Reshaping a nanobody against a bacterial phosphoesterase

Our target is a phosphoesterase from Gammaproteobacteria, possibly a single domain of a larger protein. The site combines an acidic helical surface, the edge of a beta sheet and a neighboring loop, and the binder is a nanobody of 121 residues. Every structure and binding effect here is computed, and none has been measured.

The target sequence is: MKVGVISDTHGLLRPEAIAALQGCAQIIHAGDIGSQDIVEQLTAIAPLHIVRGNNDMDADWATPIADHLRFDIDGWQVLLVHDIADVPALVDDNVKLVVTGHSHKPLIDWRGDTLYLNPGSAGRRRFKLPVTLAILEMNSDAIEPSLVQLVD

The starting nanobody is: EVQLVESGGGVVQPGGSLRLSCAASGFTFDTLASYWYRQAAGIERELIARITYDGSTKYVDSVKGRFTISRDNSENTMYLQMNSLRAEDTGLYYCAKLYLDSETPLLSIIWGQGTLVTVSS

Residues are numbered sequentially along each chain, without an antibody numbering scheme. In the starting model, the binder's CDR2 meets the acidic surface: Arg50 forms salt bridges with target Asp37 and Glu40, and Tyr53 lies against target Asp60. From CDR1, Tyr35 hydrogen-bonds to target Glu40, while Leu32 rests on target Pro64. CDR3 runs along the target strand containing Leu48 and His49. We compare each mutant with the parent, meaning the best design so far, and every change is in the binder.

We begin in CDR3 with p.Leu107Met, which ranks above the parent for predicted binding. The leucine sits against target Thr43 and Leu48. Methionine keeps the main-chain hydrogen bond to Leu48 but leans on target Val39, and elsewhere binder Tyr53 picks up target Trp61. A flexible, unbranched side chain may fit better between helix and strand. We carry Met107 forward.

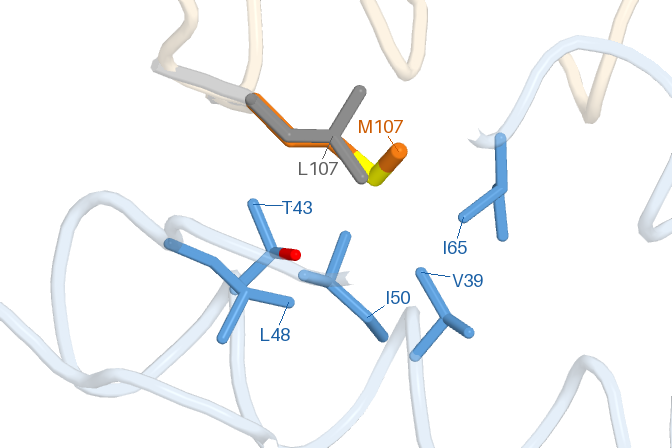
The p.Leu107Met change, with the old side chain in gray, the new one in orange, and target Val39, Thr43, Leu48, Ile50 and Ile65 in blue. The close-ups each come from a single predicted structure, whose polar contacts are dashed; the discussion ignores those that don't recur across predictions.

At the same position, p.Met107Tyr has an unfavorable predicted effect on binding. Where methionine has Val39 and Leu48 as target partners, this mutant cannot be placed reliably, so its contacts are unknown. A rigid ring with a polar tip may be a poor match for that space. Methionine stays.

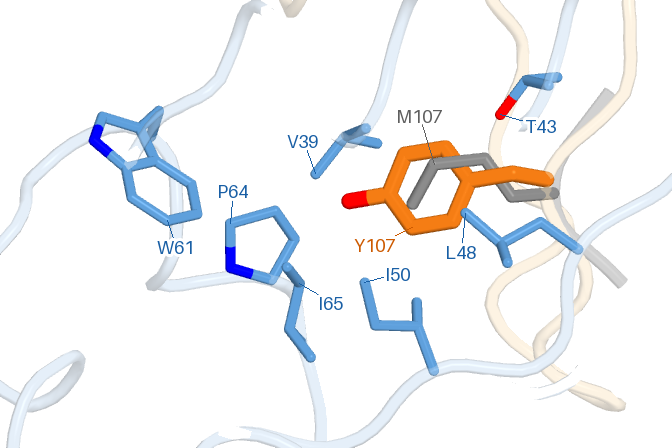
The p.Met107Tyr change amid target residues including Val39, Leu48, Trp61 and Ile65.

The mutant containing p.Thr104Ser, also in CDR3, is predicted to bind more loosely. Threonine only grazes target His49 and Phe71, yet removing its methyl group leaves the complex without a dependable model. Such faint contacts do not explain the result, and we keep the parent.

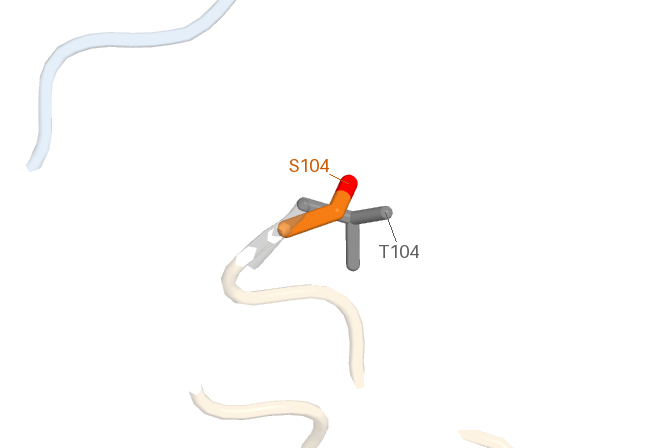
The p.Thr104Ser change, with no target residue near enough to draw.

Over in CDR1, p.Leu32Ile ranks below the parent for computed binding. Leucine lies on target Pro64, whereas the mutant's position on the target is uncertain. Both side chains are hydrophobic and equal in size, so shape is the likely issue: isoleucine branches right beside the backbone. The change is dropped.

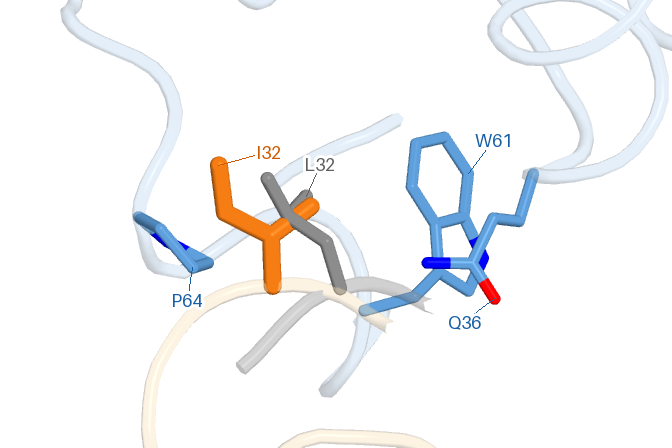
The p.Leu32Ile change beside target Gln36, Trp61 and Pro64.

For p.Leu98Lys, near the start of CDR3, the predicted effect is strongly unfavorable. Leucine covers target Thr43, and no trustworthy arrangement emerges with lysine. Plausibly, a charge is costly in this sheltered spot, even with target Glu40 nearby. Leu98 remains.

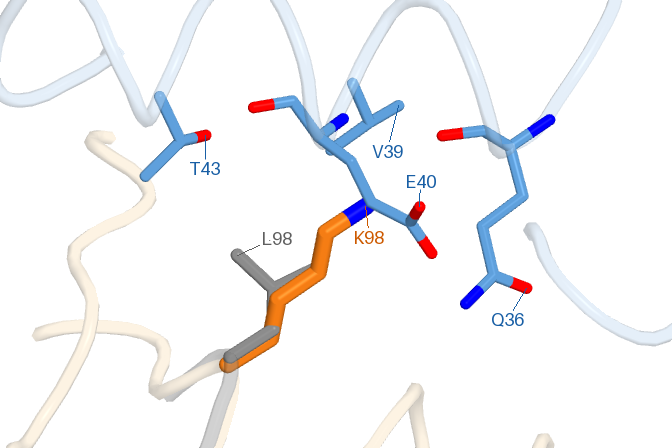
The p.Leu98Lys mutant laid onto the parent's pose, with target Gln36, Val39, Glu40 and Thr43.

With p.Thr104Ile in CDR3, the nanobody is expected to hold the target less tightly. Threonine's light touch on target His49 and Phe71 gives way to no lasting contact, and neighboring binder Pro105 comes off Phe71. Since serine and isoleucine both fall short, threonine may help set the loop's shape, and we retain it.

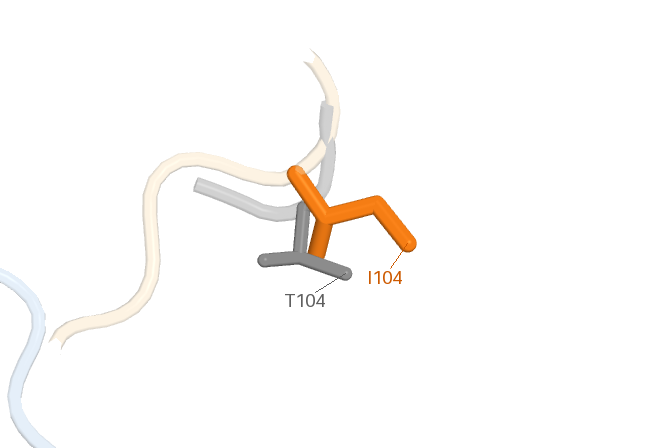
The p.Thr104Ile change, with no target residue within drawing distance.

One residue along, p.Pro105Gly ranks far above the parent for predicted binding. Proline lies against target Leu69 and Phe71, with a backbone hydrogen bond to target His49. Glycine merely brushes target Leu48, His49, Ile50 and Leu69. But look at the rest of CDR3: Leu100 now meets target Pro64, and Met107 reaches target Ile65. Freeing the backbone from proline's ring probably lets the whole loop settle better, outweighing the local losses. Gly105 joins Met107 in the parent.

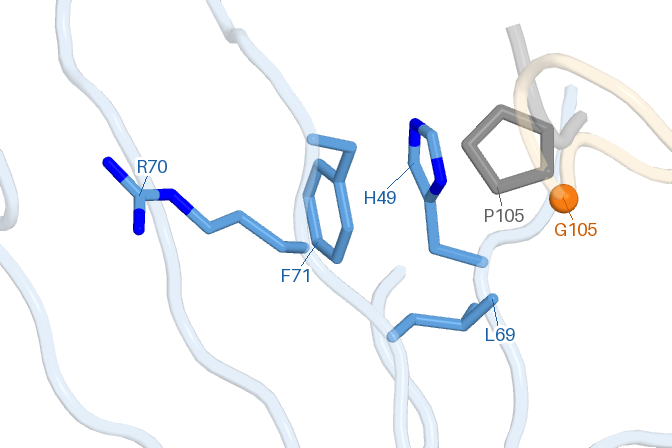
The p.Pro105Gly change near target His49, Leu69, Arg70 and Phe71.

In CDR1, p.Ala33Ile is computed to be unfavorable for binding. Alanine hardly reaches target Gln36 and Glu40, while isoleucine presses against both. However, a hydrogen bond that the current parent makes from its Leu32 backbone to target Gln36 disappears. The added bulk may nudge CDR1 out of place, and we stay with alanine.

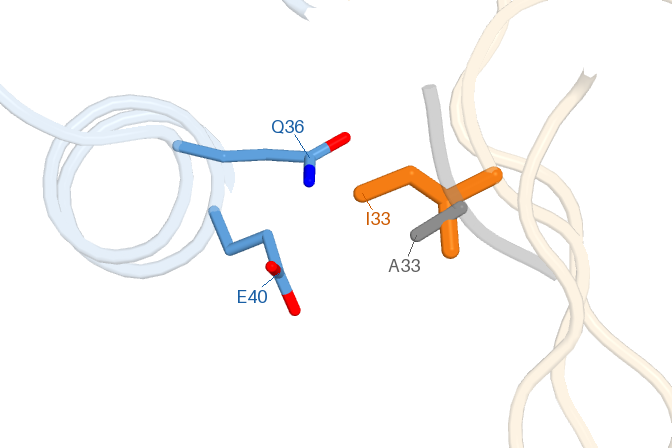
The p.Ala33Ile change facing target Gln36 and Glu40.

The mutant carrying p.Thr52Ile in CDR2 binds more loosely in the prediction. Threonine skims target Gln36, and isoleucine does little more, skimming both Gln36 and Glu40. Binder Arg50 gains packing against Glu40, but the bond from binder Leu32 to Gln36 is again lost. A small hydroxyl-bearing residue may suit these polar surroundings better, and Thr52 stays.

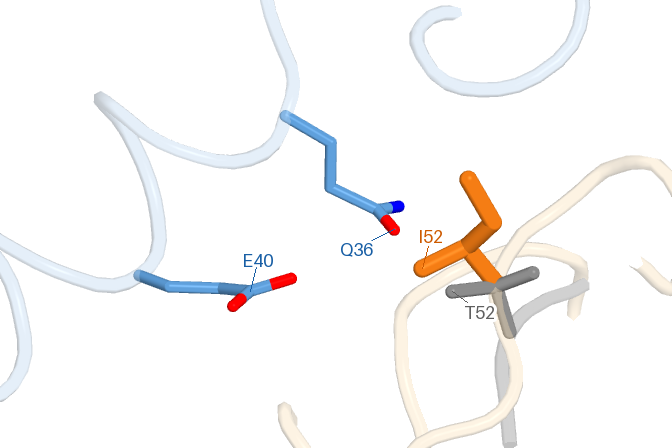
The p.Thr52Ile change alongside target Gln36 and Glu40.

Set against the parent, p.Tyr35Lys in CDR1 ranks far lower for modelled binding. Tyrosine both touches and hydrogen-bonds to target Glu40. Lysine keeps in contact and forms a salt bridge, while binder Leu32 loses its bond to target Gln36. Why isn't the salt bridge enough? Glu40 already pairs with binder Arg50, so a second positive charge may not repay the loss of the ring and the cost of shedding water. We keep tyrosine.

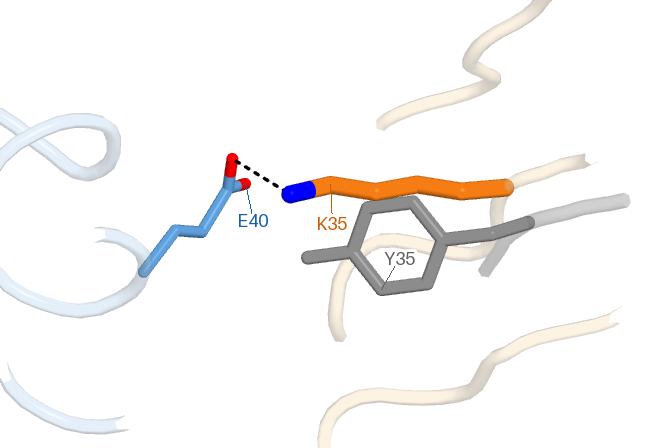
The p.Tyr35Lys change opposite target Glu40.

Back in CDR2, the predicted effect of p.Tyr53Val is unfavorable. Tyrosine spreads over target Asp60 and Trp61, whereas valine finds no consistent partner, and the bond between binder Leu32 and target Gln36 goes too. Valine is probably too short to span the gap. The parent stands.

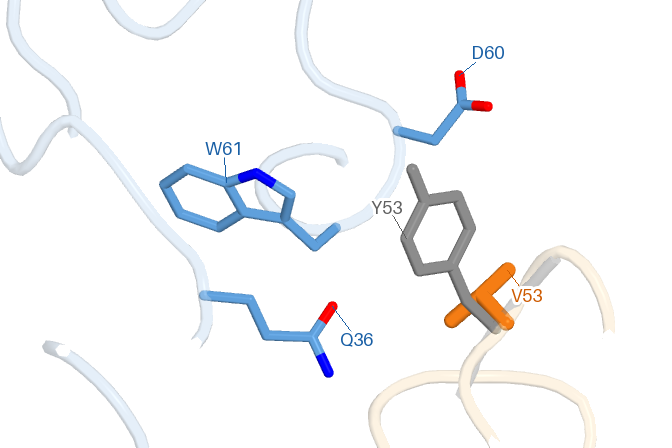
The p.Tyr53Val change with target Gln36, Asp60 and Trp61.

A nanobody with p.Leu106Tyr in CDR3 is predicted to bind less tightly. Leucine lies across target Pro47, Leu48 and His49; tyrosine keeps the outer two but loses Leu48. A flat ring seems to follow this strand less closely, and we leave it aside.

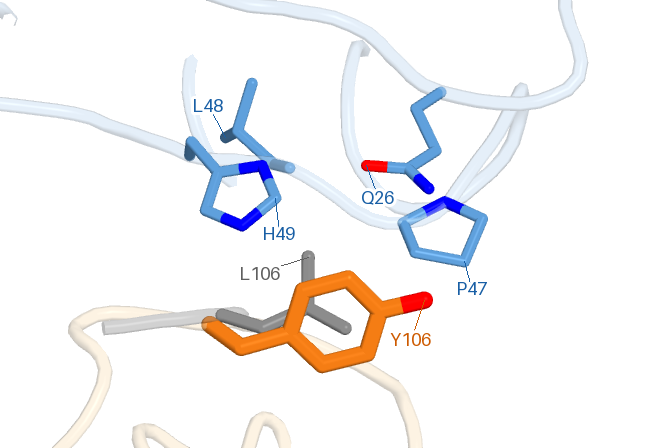
The p.Leu106Tyr change against target Gln26, Pro47, Leu48 and His49.

Going smaller at that position, p.Leu106Val ranks below the parent for computed binding. Of leucine's target partners, only Pro47 remains. Hydrophobic character alone appears insufficient without leucine's reach and shape, so Leu106 is retained.

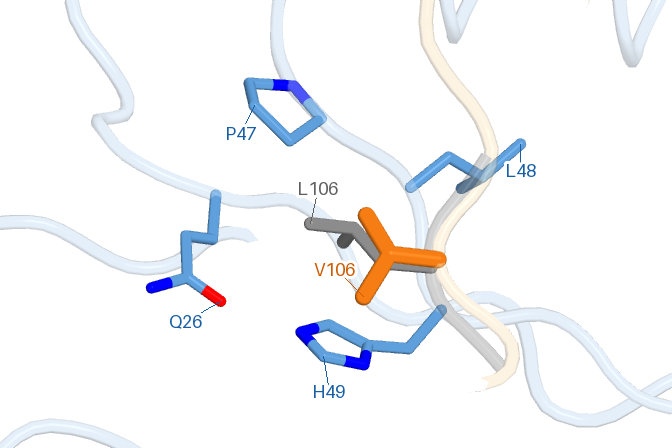
The p.Leu106Val change beside target Gln26, Pro47, Leu48 and His49.

At the base of CDR3, p.Leu98Arg is predicted to be very unfavorable for binding. Leucine's seat on target Thr43 is exchanged for a complex that cannot be modelled with confidence. Together with lysine, this suggests that the position tolerates long, positively charged side chains poorly, though we cannot separate length from charge. Leucine stays.

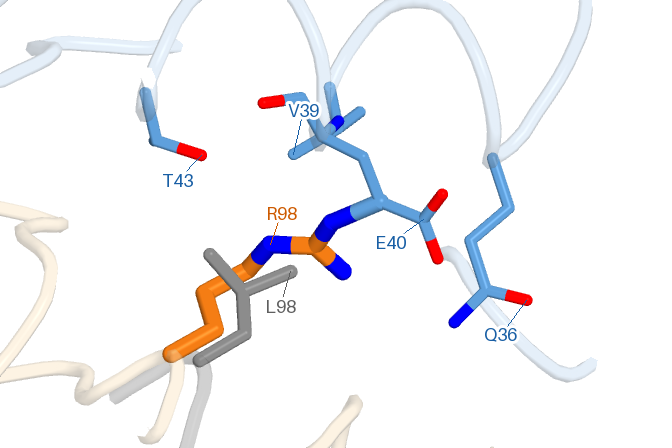
The p.Leu98Arg change near target Gln36, Val39, Glu40 and Thr43.

The mutant containing p.Leu32Phe in CDR1 is predicted to bind more tightly. Leucine contacts target Gln36 and Pro64; phenylalanine keeps both and extends to target Ile65. There are trades: binder Met107 comes off Ile65, and binder Tyr35 no longer packs against target Glu40. The backbone hydrogen bond to Gln36 also goes, so its loss alone may not explain the earlier setbacks. The broad ring probably compensates by covering more of the target's hydrophobic loop. Phe32 enters the parent.

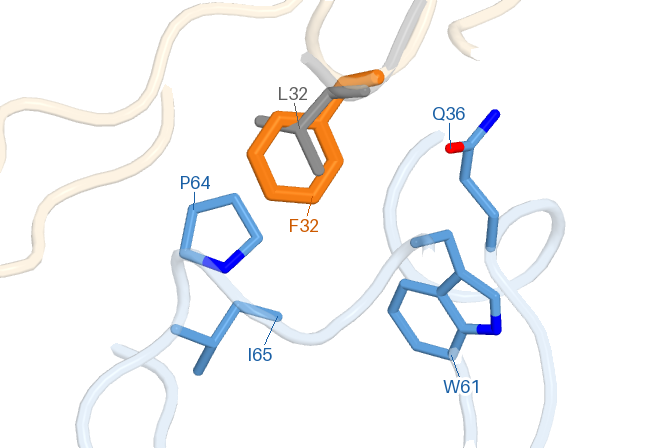
The p.Leu32Phe change among target Gln36, Trp61, Pro64 and Ile65.

Tried again on this new parent, p.Leu106Tyr ranks lower for predicted binding. As before, tyrosine holds target Pro47 and His49 but gives up Leu48. Binder Met107 gains a contact with target Ile50, apparently too little to compensate. The preference for leucine holds in both backgrounds, and we keep it.

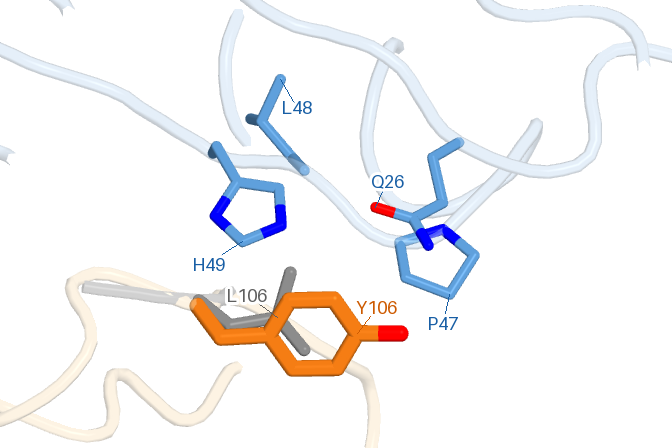
The p.Leu106Tyr change in the Phe32 parent, with target Gln26, Pro47, Leu48 and His49.

Next door in CDR3, p.Gly105Phe has an unfavorable computed effect on binding. Glycine's glancing contacts are replaced by a ring resting on target Ala66 and Leu69, but binder Leu100 loses hold of target Ile65. As with proline, local packing seems to come at the expense of the wider loop's fit. Glycine remains.

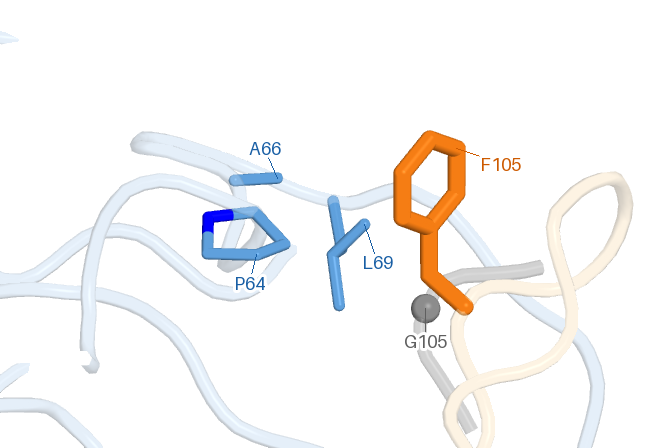
The p.Gly105Phe change near target Pro64, Ala66 and Leu69.

The best design overall combines p.Leu32Phe, p.Pro105Gly and p.Leu107Met. It ranks far above the starting nanobody for predicted binding, and its interface is modelled with confidence.

Its sequence is: EVQLVESGGGVVQPGGSLRLSCAASGFTFDTFASYWYRQAAGIERELIARITYDGSTKYVDSVKGRFTISRDNSENTMYLQMNSLRAEDTGLYYCAKLYLDSETGLMSIIWGQGTLVTVSS

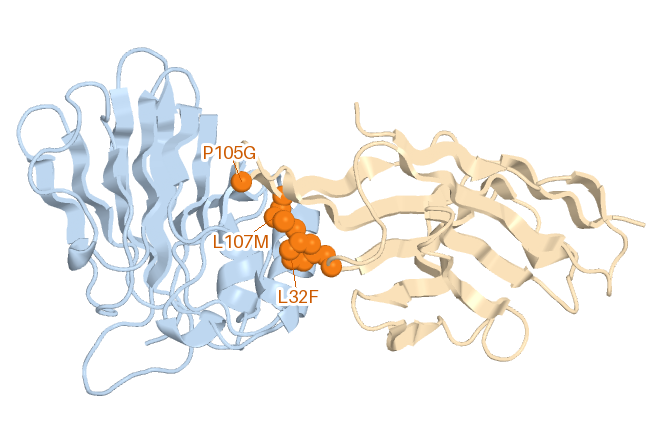
The whole final complex, with the target pale blue, the binder pale orange, and p.Leu32Phe, p.Pro105Gly and p.Leu107Met marked by orange spheres.

So what does this target want from a binder? In CDR3, the predictions favor glycine at 105, the source of the one large gain, followed by hydrophobic side chains of particular shapes. Leu106 lies across target Pro47, Leu48 and His49, and Met107 rests on target Val39 and Leu48 while pairing with the strand's backbone. Binder Leu98 and Ile109 cover target Thr43, and binder Leu100 meets target Pro64 and Ile65, although positions 100 and 109 are untested.

In the other loops, the predictions favor aromatic rings with reach: Phe32 on target Gln36, Pro64 and Ile65, and Tyr53 on target Asp60 and Trp61. The polar helix face takes hydrogen bonds from binder Tyr35 to Glu40 and from binder Thr52 to Gln36, along with salt bridges from the unvaried Arg50 to Asp37 and Glu40.

The predictions argue most strongly against lysine at binder position 35 and lysine or arginine at 98, despite the acidic site. They also disfavor isoleucine at 32, 33 or 52, valine at 53 or 106, aromatic rings at 105 through 107, and serine or isoleucine in place of Thr104. On this surface, an added contact is worth judging by what it does to the fit of its neighbors.